The target is the NADPH-dependent FMN reductase-like domain-containing protein from Methanomicrobiales.

Target sequence: MKITVIYHSHSGKTRIIVEKIHHKIGGDLIEVVPNQQYSTLSAVTKGCYRALTGTADLVTPASIALDDADLVVLACPVWAGKPTPVMNGALKALSGEDGKRVFLIVTCNDAKSGEQAITLLRSRVTDAGLIPVGEGILDKHAVISDQAITPLIEKIRSVDGIA

Starting minibinder sequence: LVEMIEEAMRMTRRAMRRLRRRLRRLRREKGLMGRLPREEQEELEDLEQYDIALEEFLRMLRDFRRRVRRGEMSGREQELVRTFLRVIRRFMQ

Structure prediction before any mutation:
Amino acid sequence: MKITVIYHSHSGKTRIIVEKIHHKIGGDLIEVVPNQQYSTLSAVTKGCYRALTGTADLVTPASIALDDADLVVLACPVWAGKPTPVMNGALKALSGEDGKRVFLIVTCNDAKSGEQAITLLRSRVTDAGLIPVGEGILDKHAVISDQAITPLIEKIRSVDGIA
Amino acid sequence: LVEMIEEAMRMTRRAMRRLRRRLRRLRREKGLMGRLPREEQEELEDLEQYDIALEEFLRMLRDFRRRVRRGEMSGREQELVRTFLRVIRRFMQ
Repeated sequence: MKITVIYHSHSGKTRIIVEKIHHKIGGDLIEVVPNQQYSTLSAVTKGCYRALTGTADLVTPASIALDDADLVVLACPVWAGKPTPVMNGALKALSGEDGKRVFLIVTCNDAKSGEQAITLLRSRVTDAGLIPVGEGILDKHAVISDQAITPLIEKIRSVDGIA
Repeated sequence: LVEMIEEAMRMTRRAMRRLRRRLRRLRREKGLMGRLPREEQEELEDLEQYDIALEEFLRMLRDFRRRVRRGEMSGREQELVRTFLRVIRRFMQ
């Protein structure tokens, strides 16, 4: 089974999580970055407004082929209760995504904003033709805790065993 | 909504003025001394980036105000802008 992890990280918190996951389960790890980078202030201003409007950033890599992936893991921060514009751009960069199973992860300051963002991300991936099979919401306390990440890895592995 | 936008603009302009006073002071010191200590050089570079971001934000706010005044913003868009300004106000406080 081949797992492809696709993620956006701004402050590094999401990167820490996905690197730990990748270390335990292997597969491909692809960072998506916006062609126009965000500073701390522009993420809070321009970035949050773009997240609120559902805008998709132009991203690198501009094309992400999923033909060889058996499970896709998508991970991003939460901006203004929404997935990031970078993740919206990543969804537009996919090819071979129709019918692929996807596991969703968001990193957030609080669980309420994470629930809002994951609900919307689930809808967006479903509209893109992906099949959501599991989710993880990691708040600021969980990001620094190995104990919070272990159950998440087990959830991802259980999806592989069930399918 | 225009009042919320204009308040955000005033706060942004005040931040820009304080930042630009510090920038001018650092640039003058650099000119007189030929270089800055490492911490002050890093501060100069950070403040220059922050100035660019504040200018961009002010342009965004002006655009919101213009579109609201011209009736070019739907009720849904106005609600998104209100939500955005509340998020920014909380962050800036």

All structures and binding effects described here are computed predictions, and none has been measured.

The first candidate carries F84Y in binder helix 3, where the phenylalanine lies against target T45, C48, Y49 and L52. Bearing this replacement, the binder is predicted to bind less strongly, and the starting design remains the incumbent. No reliable bound arrangement emerges, but the added hydroxyl may be poorly accommodated in this largely nonpolar patch.

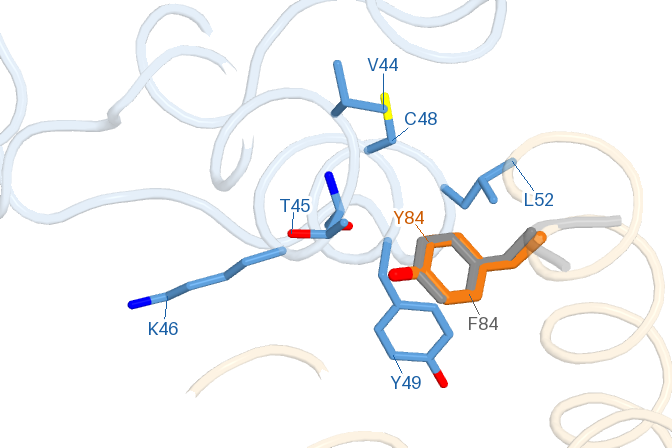
F84Y near target T45, C48, Y49 and L52, with the old side chain in gray, the new one in orange and target residues in blue. In every panel, a dashed line is a polar contact in that particular model; a bond that most other predictions lack is treated as absent in the text.

A53W enlarges a helix 2 alanine that touches target L41. The result is likely a far poorer binder than the incumbent. The complex cannot be modelled with confidence, possibly because an indole ring does not fit where a methyl group meets the target.

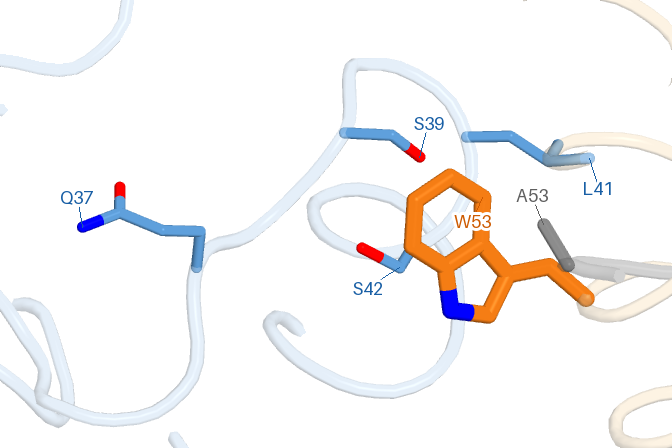
A53W beside target S39, L41 and S42.

F84L puts a smaller, aliphatic side chain in place of the ring that meets target T45, C48, Y49 and L52. For this variant, predicted binding improves, and it becomes the incumbent. L84 retains target C48 and Y49, while binder F91 gains target T40. Leucine may let helix 3 settle more favorably while keeping the contact nonpolar.

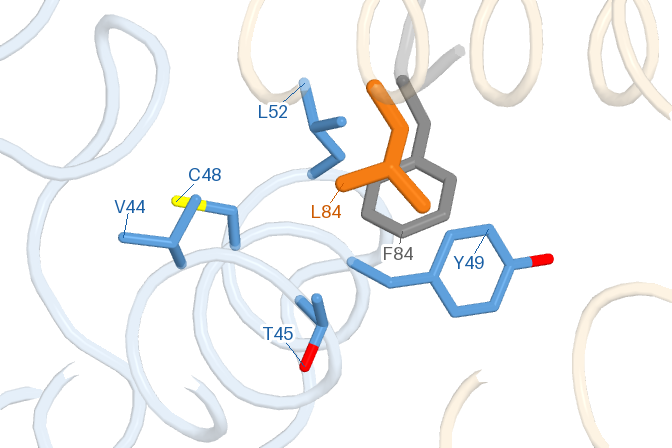
F84L among target T45, C48, Y49 and L52.

F64S removes a helix 2 ring that rests against target Y49. Compared with the incumbent, it produces much looser predicted binding and is dropped. No dependable pose is obtained; serine is presumably too small and polar to cover the tyrosine ring.

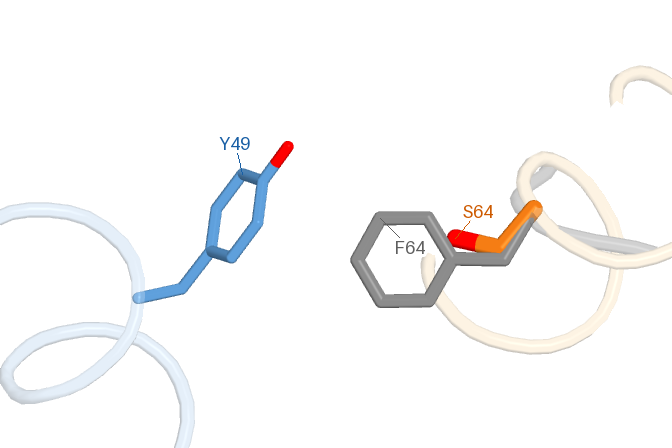
F64S near target Y49, with the variant laid onto the earlier design's pose.

L84Y+I88V alters two helix 3 residues, the first touching target C48 and Y49, the second target V44 and T45. With both replacements, the binder is expected to bind less strongly, and the pair is not kept. Y84 contacts target T45, C48, Y49 and L52 and hydrogen-bonds to the T45 backbone, while V88 touches only T45. Binder E56 loses its packing against target K46, and binder F91 leaves target T40. The earlier F84Y result suggests that tyrosine is the liability, despite its hydrogen bond.

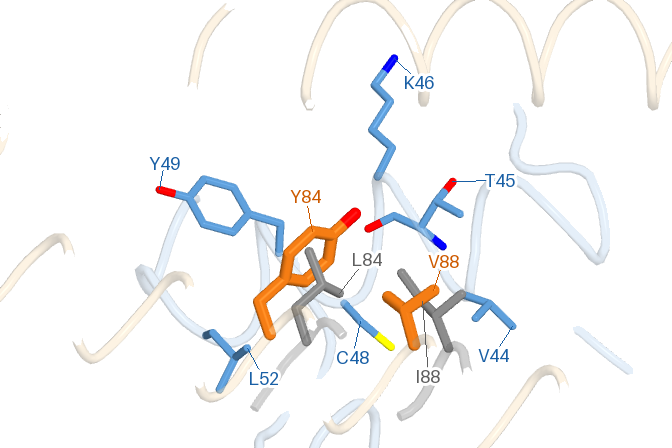
L84Y+I88V with target V44, T45, C48, Y49 and L52.

L84M exchanges the branched side chain next to target C48 and Y49 for a longer, unbranched one. This candidate is predicted to be a far poorer binder than the incumbent. Its placement on the target is uncertain. Because methionine is also hydrophobic, shape probably matters here as well as nonpolar character.

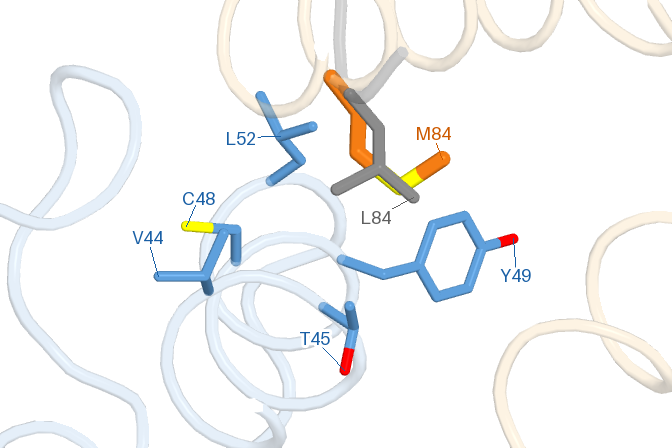
L84M near target T45, C48 and Y49.

F57Y+L84S adds a hydroxyl to the helix 2 ring against target T45 and shortens the side chain against target C48 and Y49. Predicted binding deteriorates sharply, so the incumbent stands. The model gives no trustworthy pose. Both replacements bring polarity to hydrophobic contacts, and either could be responsible.

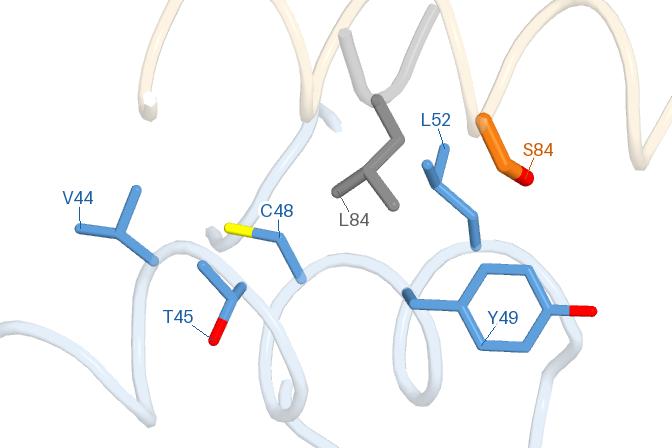
L84S near target T45, C48 and Y49.

I88V, now alone, trims one carbon from the isoleucine touching target V44 and T45. Relative to the incumbent, it produces much tighter predicted binding and is carried forward. V88 keeps only T45, while binder V81 gains target Y49 and binder F91 gains target L41. Less bulk may allow neighboring turns of helix 3 to approach the target, a benefit that L84Y apparently masks in the earlier pair.

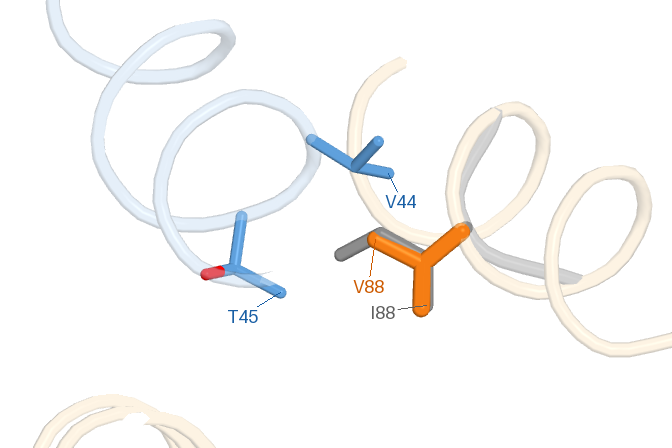
I88V beside target V44 and T45.

E56Q neutralizes a helix 2 glutamate that lies against target K46 and forms a salt bridge with it. Bearing glutamine, the binder is predicted to bind less strongly, and glutamate stays. Q56 has no persistent target contact, and binder V81 loses target Y49. The lost charge pairing may contribute, although the change at V81 could also matter.

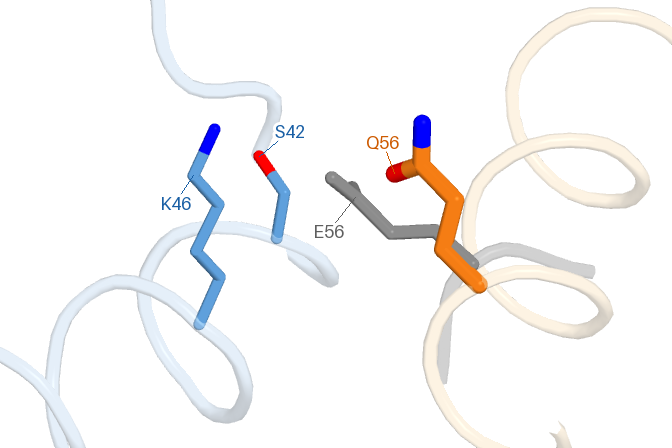
E56Q with target S42 and K46.

A15Y+Y50S changes a helix 1 alanine with no stable target contact and a helix 2 tyrosine that touches target L41. The pair yields a better predicted binder and becomes the incumbent. Y15 now reaches L41, while S50 touches it and hydrogen-bonds to its backbone and to target S39. Binder D46 gains packing and hydrogen bonds with target T40, including its backbone. Binder M60 loses target K46 and Y49, and binder V81 also loses Y49. Serine may make room for close polar contacts while the new tyrosine covers L41, but neither replacement is tested alone.

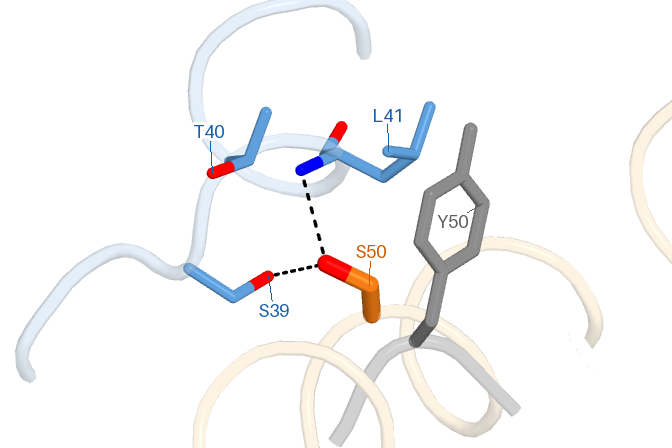
Y50S beside target S39, T40 and L41.

E56I substitutes a hydrophobic side chain for the glutamate paired with target K46. Predicted binding persists essentially unchanged, and the incumbent is retained. I56 makes no lasting target contact, and binder D46, L80 and L84 lose packing against target T40, T53 and T45, respectively. The salt bridge thus seems dispensable in this background; the contacts do not explain why isoleucine is tolerated when glutamine is not in the earlier design.

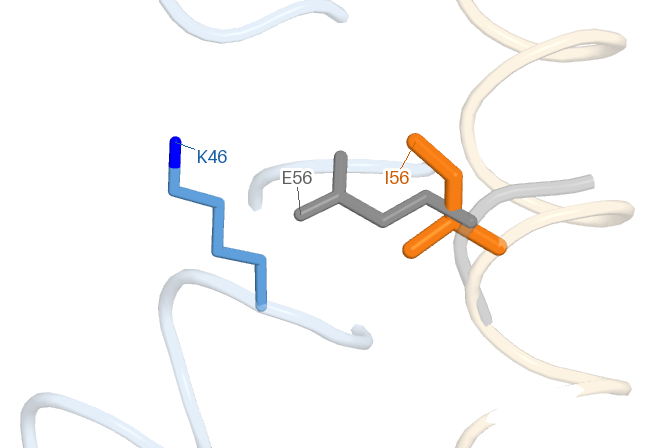
E56I near target K46.

L32R places a charge at a helix 1 position that does not steadily engage the target. Compared with the incumbent, it produces about equivalent predicted binding and is not adopted. R32 likewise finds no target partner, which probably accounts for the indifference.

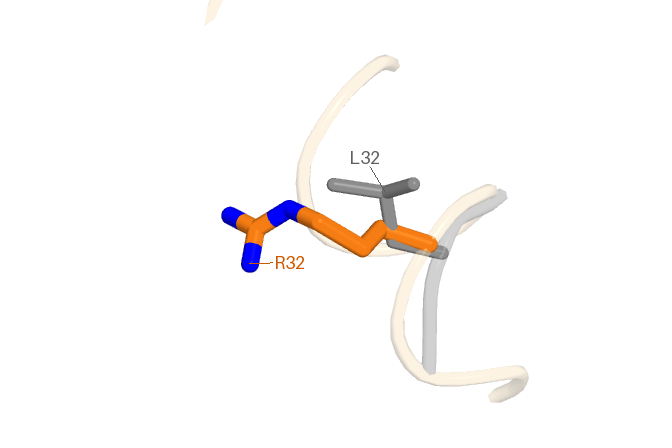
L32R, with no target residue close enough to be drawn.

F57E replaces the ring against target T45 with an acidic side chain. With this replacement, the binder is expected to bind far less strongly. E57 still touches T45, but binder D46 loses packing against target T40, as does binder V87 against target A80. A partly buried carboxylate is probably a costly substitute for a nonpolar ring, and F57 is kept.

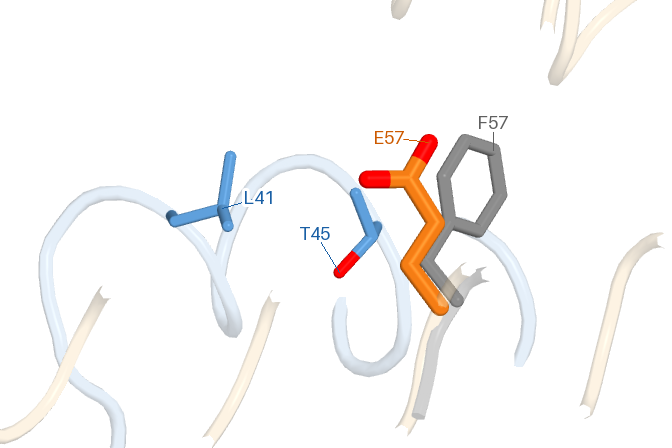
F57E with target L41 and T45.

L84N puts a polar amide in place of the leucine, which in the incumbent contacts target T45, C48 and Y49. The prediction is a far poorer binder, so leucine stays. N84 retains only C48 and the binder shifts: its M60, F64 and V88 gain target Y49, L52 and V44, respectively, while its D46 loses all contact with target T40. Asparagine resembles leucine in shape, so polarity is the likely problem.

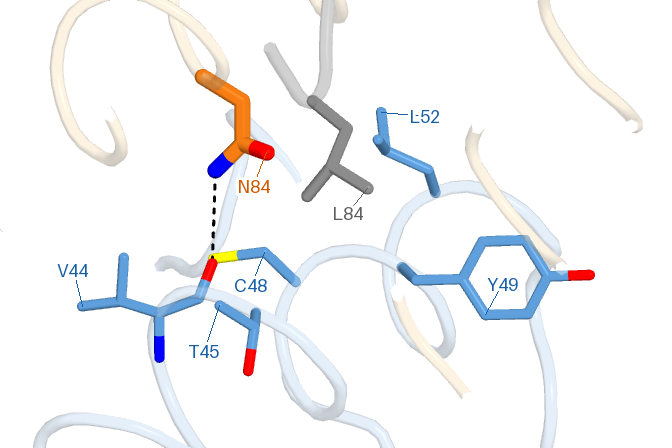
L84N near target T45, C48 and Y49.

S50I replaces the serine that hydrogen-bonds to target S39 and the target L41 backbone. For this variant, modelled binding deteriorates greatly, and the incumbent holds. I50 only grazes L41, binder Y15 loses L41, and binder D46 loses its hydrogen bonds to target T40, although binder M60 regains target K46 and Y49. A bulkier side chain without a hydroxyl appears to disrupt the surrounding polar network.

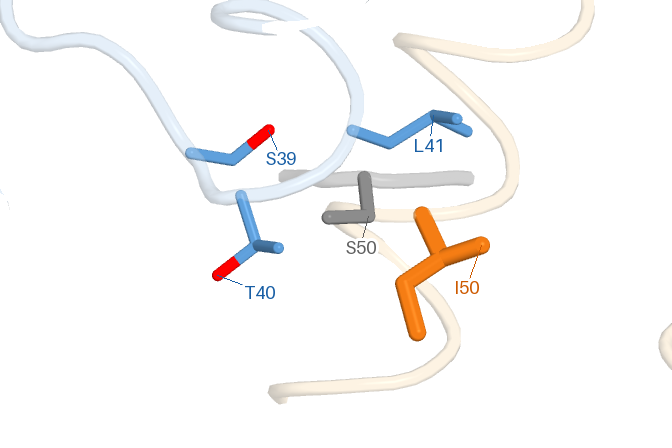
S50I beside target S39, T40 and L41.

L54E introduces a charge at a helix 2 leucine that contacts target L41. Against the incumbent, it produces comparable predicted binding and is not carried forward. E54 only brushes L41, and binder S50 and F91 lose their packing there, while binder E56 and M60 gain packing against target K46. These gains and losses may offset each other.

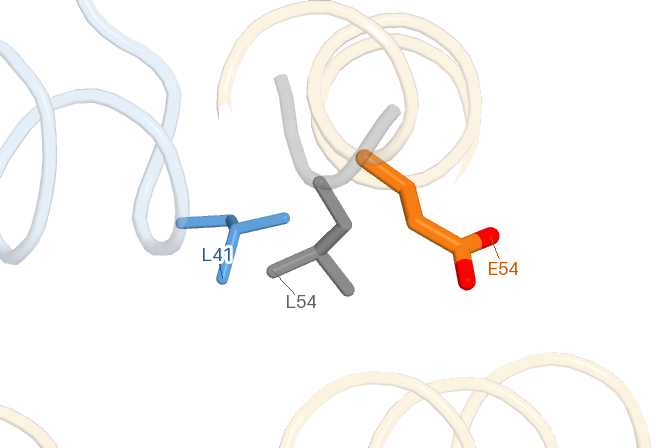
L54E near target L41.

E77A+L84V removes a helix 3 glutamate that hydrogen-bonds to target Y49 and shortens the leucine against target T45, C48 and Y49. Bearing both replacements, the binder is predicted to bind far less strongly. No reliable pose is found. The missing hydrogen bond, the shorter reach of valine, or both could underlie the decline.

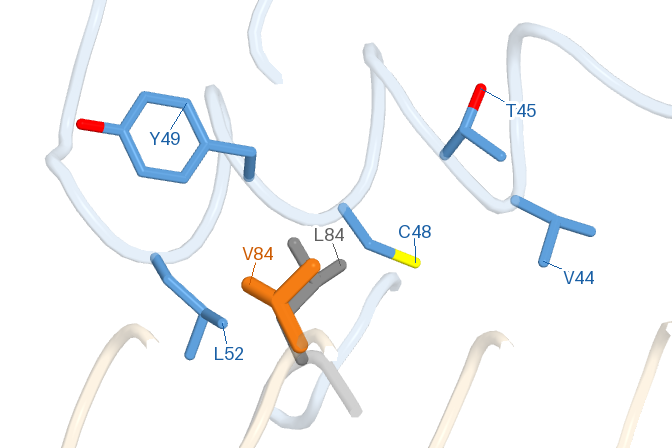
L84V near target T45, C48 and Y49.

The best design overall is A15Y+Y50S+F84L+I88V, which has a confidently modelled interface and is predicted to bind far better than the starting design.

Final sequence: LVEMIEEAMRMTRRYMRRLRRRLRRLRREKGLMGRLPREEQEELEDLEQSDIALEEFLRMLRDFRRRVRRGEMSGREQELVRTLLRVVRRFMQ

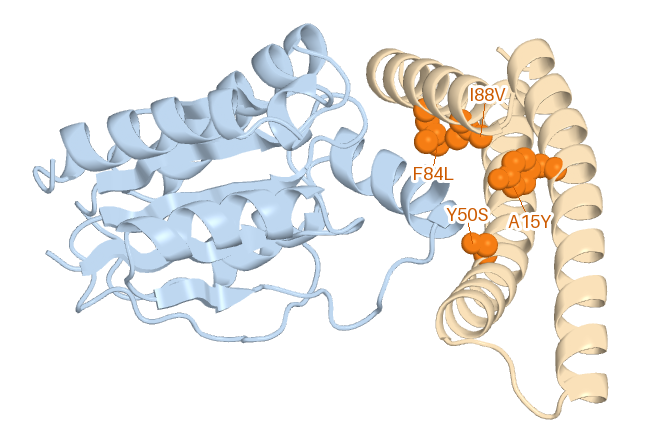
The final complex, with the target in pale blue, the binder in pale orange and side chains that differ from the start as orange spheres.

The predictions favor a binder that covers the target's helical surface from T40 to T53 with closely fitted, mostly nonpolar side chains. Binder position 84, facing target T45, C48 and Y49, does best with leucine; phenylalanine, tyrosine, methionine and asparagine fare worse, as do the pairs containing serine or valine. Valine is preferred to isoleucine at binder position 88. Phenylalanines at binder positions 57 and 64 suit target T45 and Y49, and a small alanine at 53 suits target L41 and S42.

Around target S39, T40 and L41, the predictions favor binder S50 together with Y15, which combines hydrogen bonds from binder S50 and D46 with aromatic cover for L41. Binder positions 32 and 54 tolerate the charged residues tried, and the evidence for a salt bridge from position 56 is mixed. The changes to avoid in the binder are great bulk at 53, isoleucine in place of the serine at 50, a negative charge at 57, and small polar side chains at 64 or 84.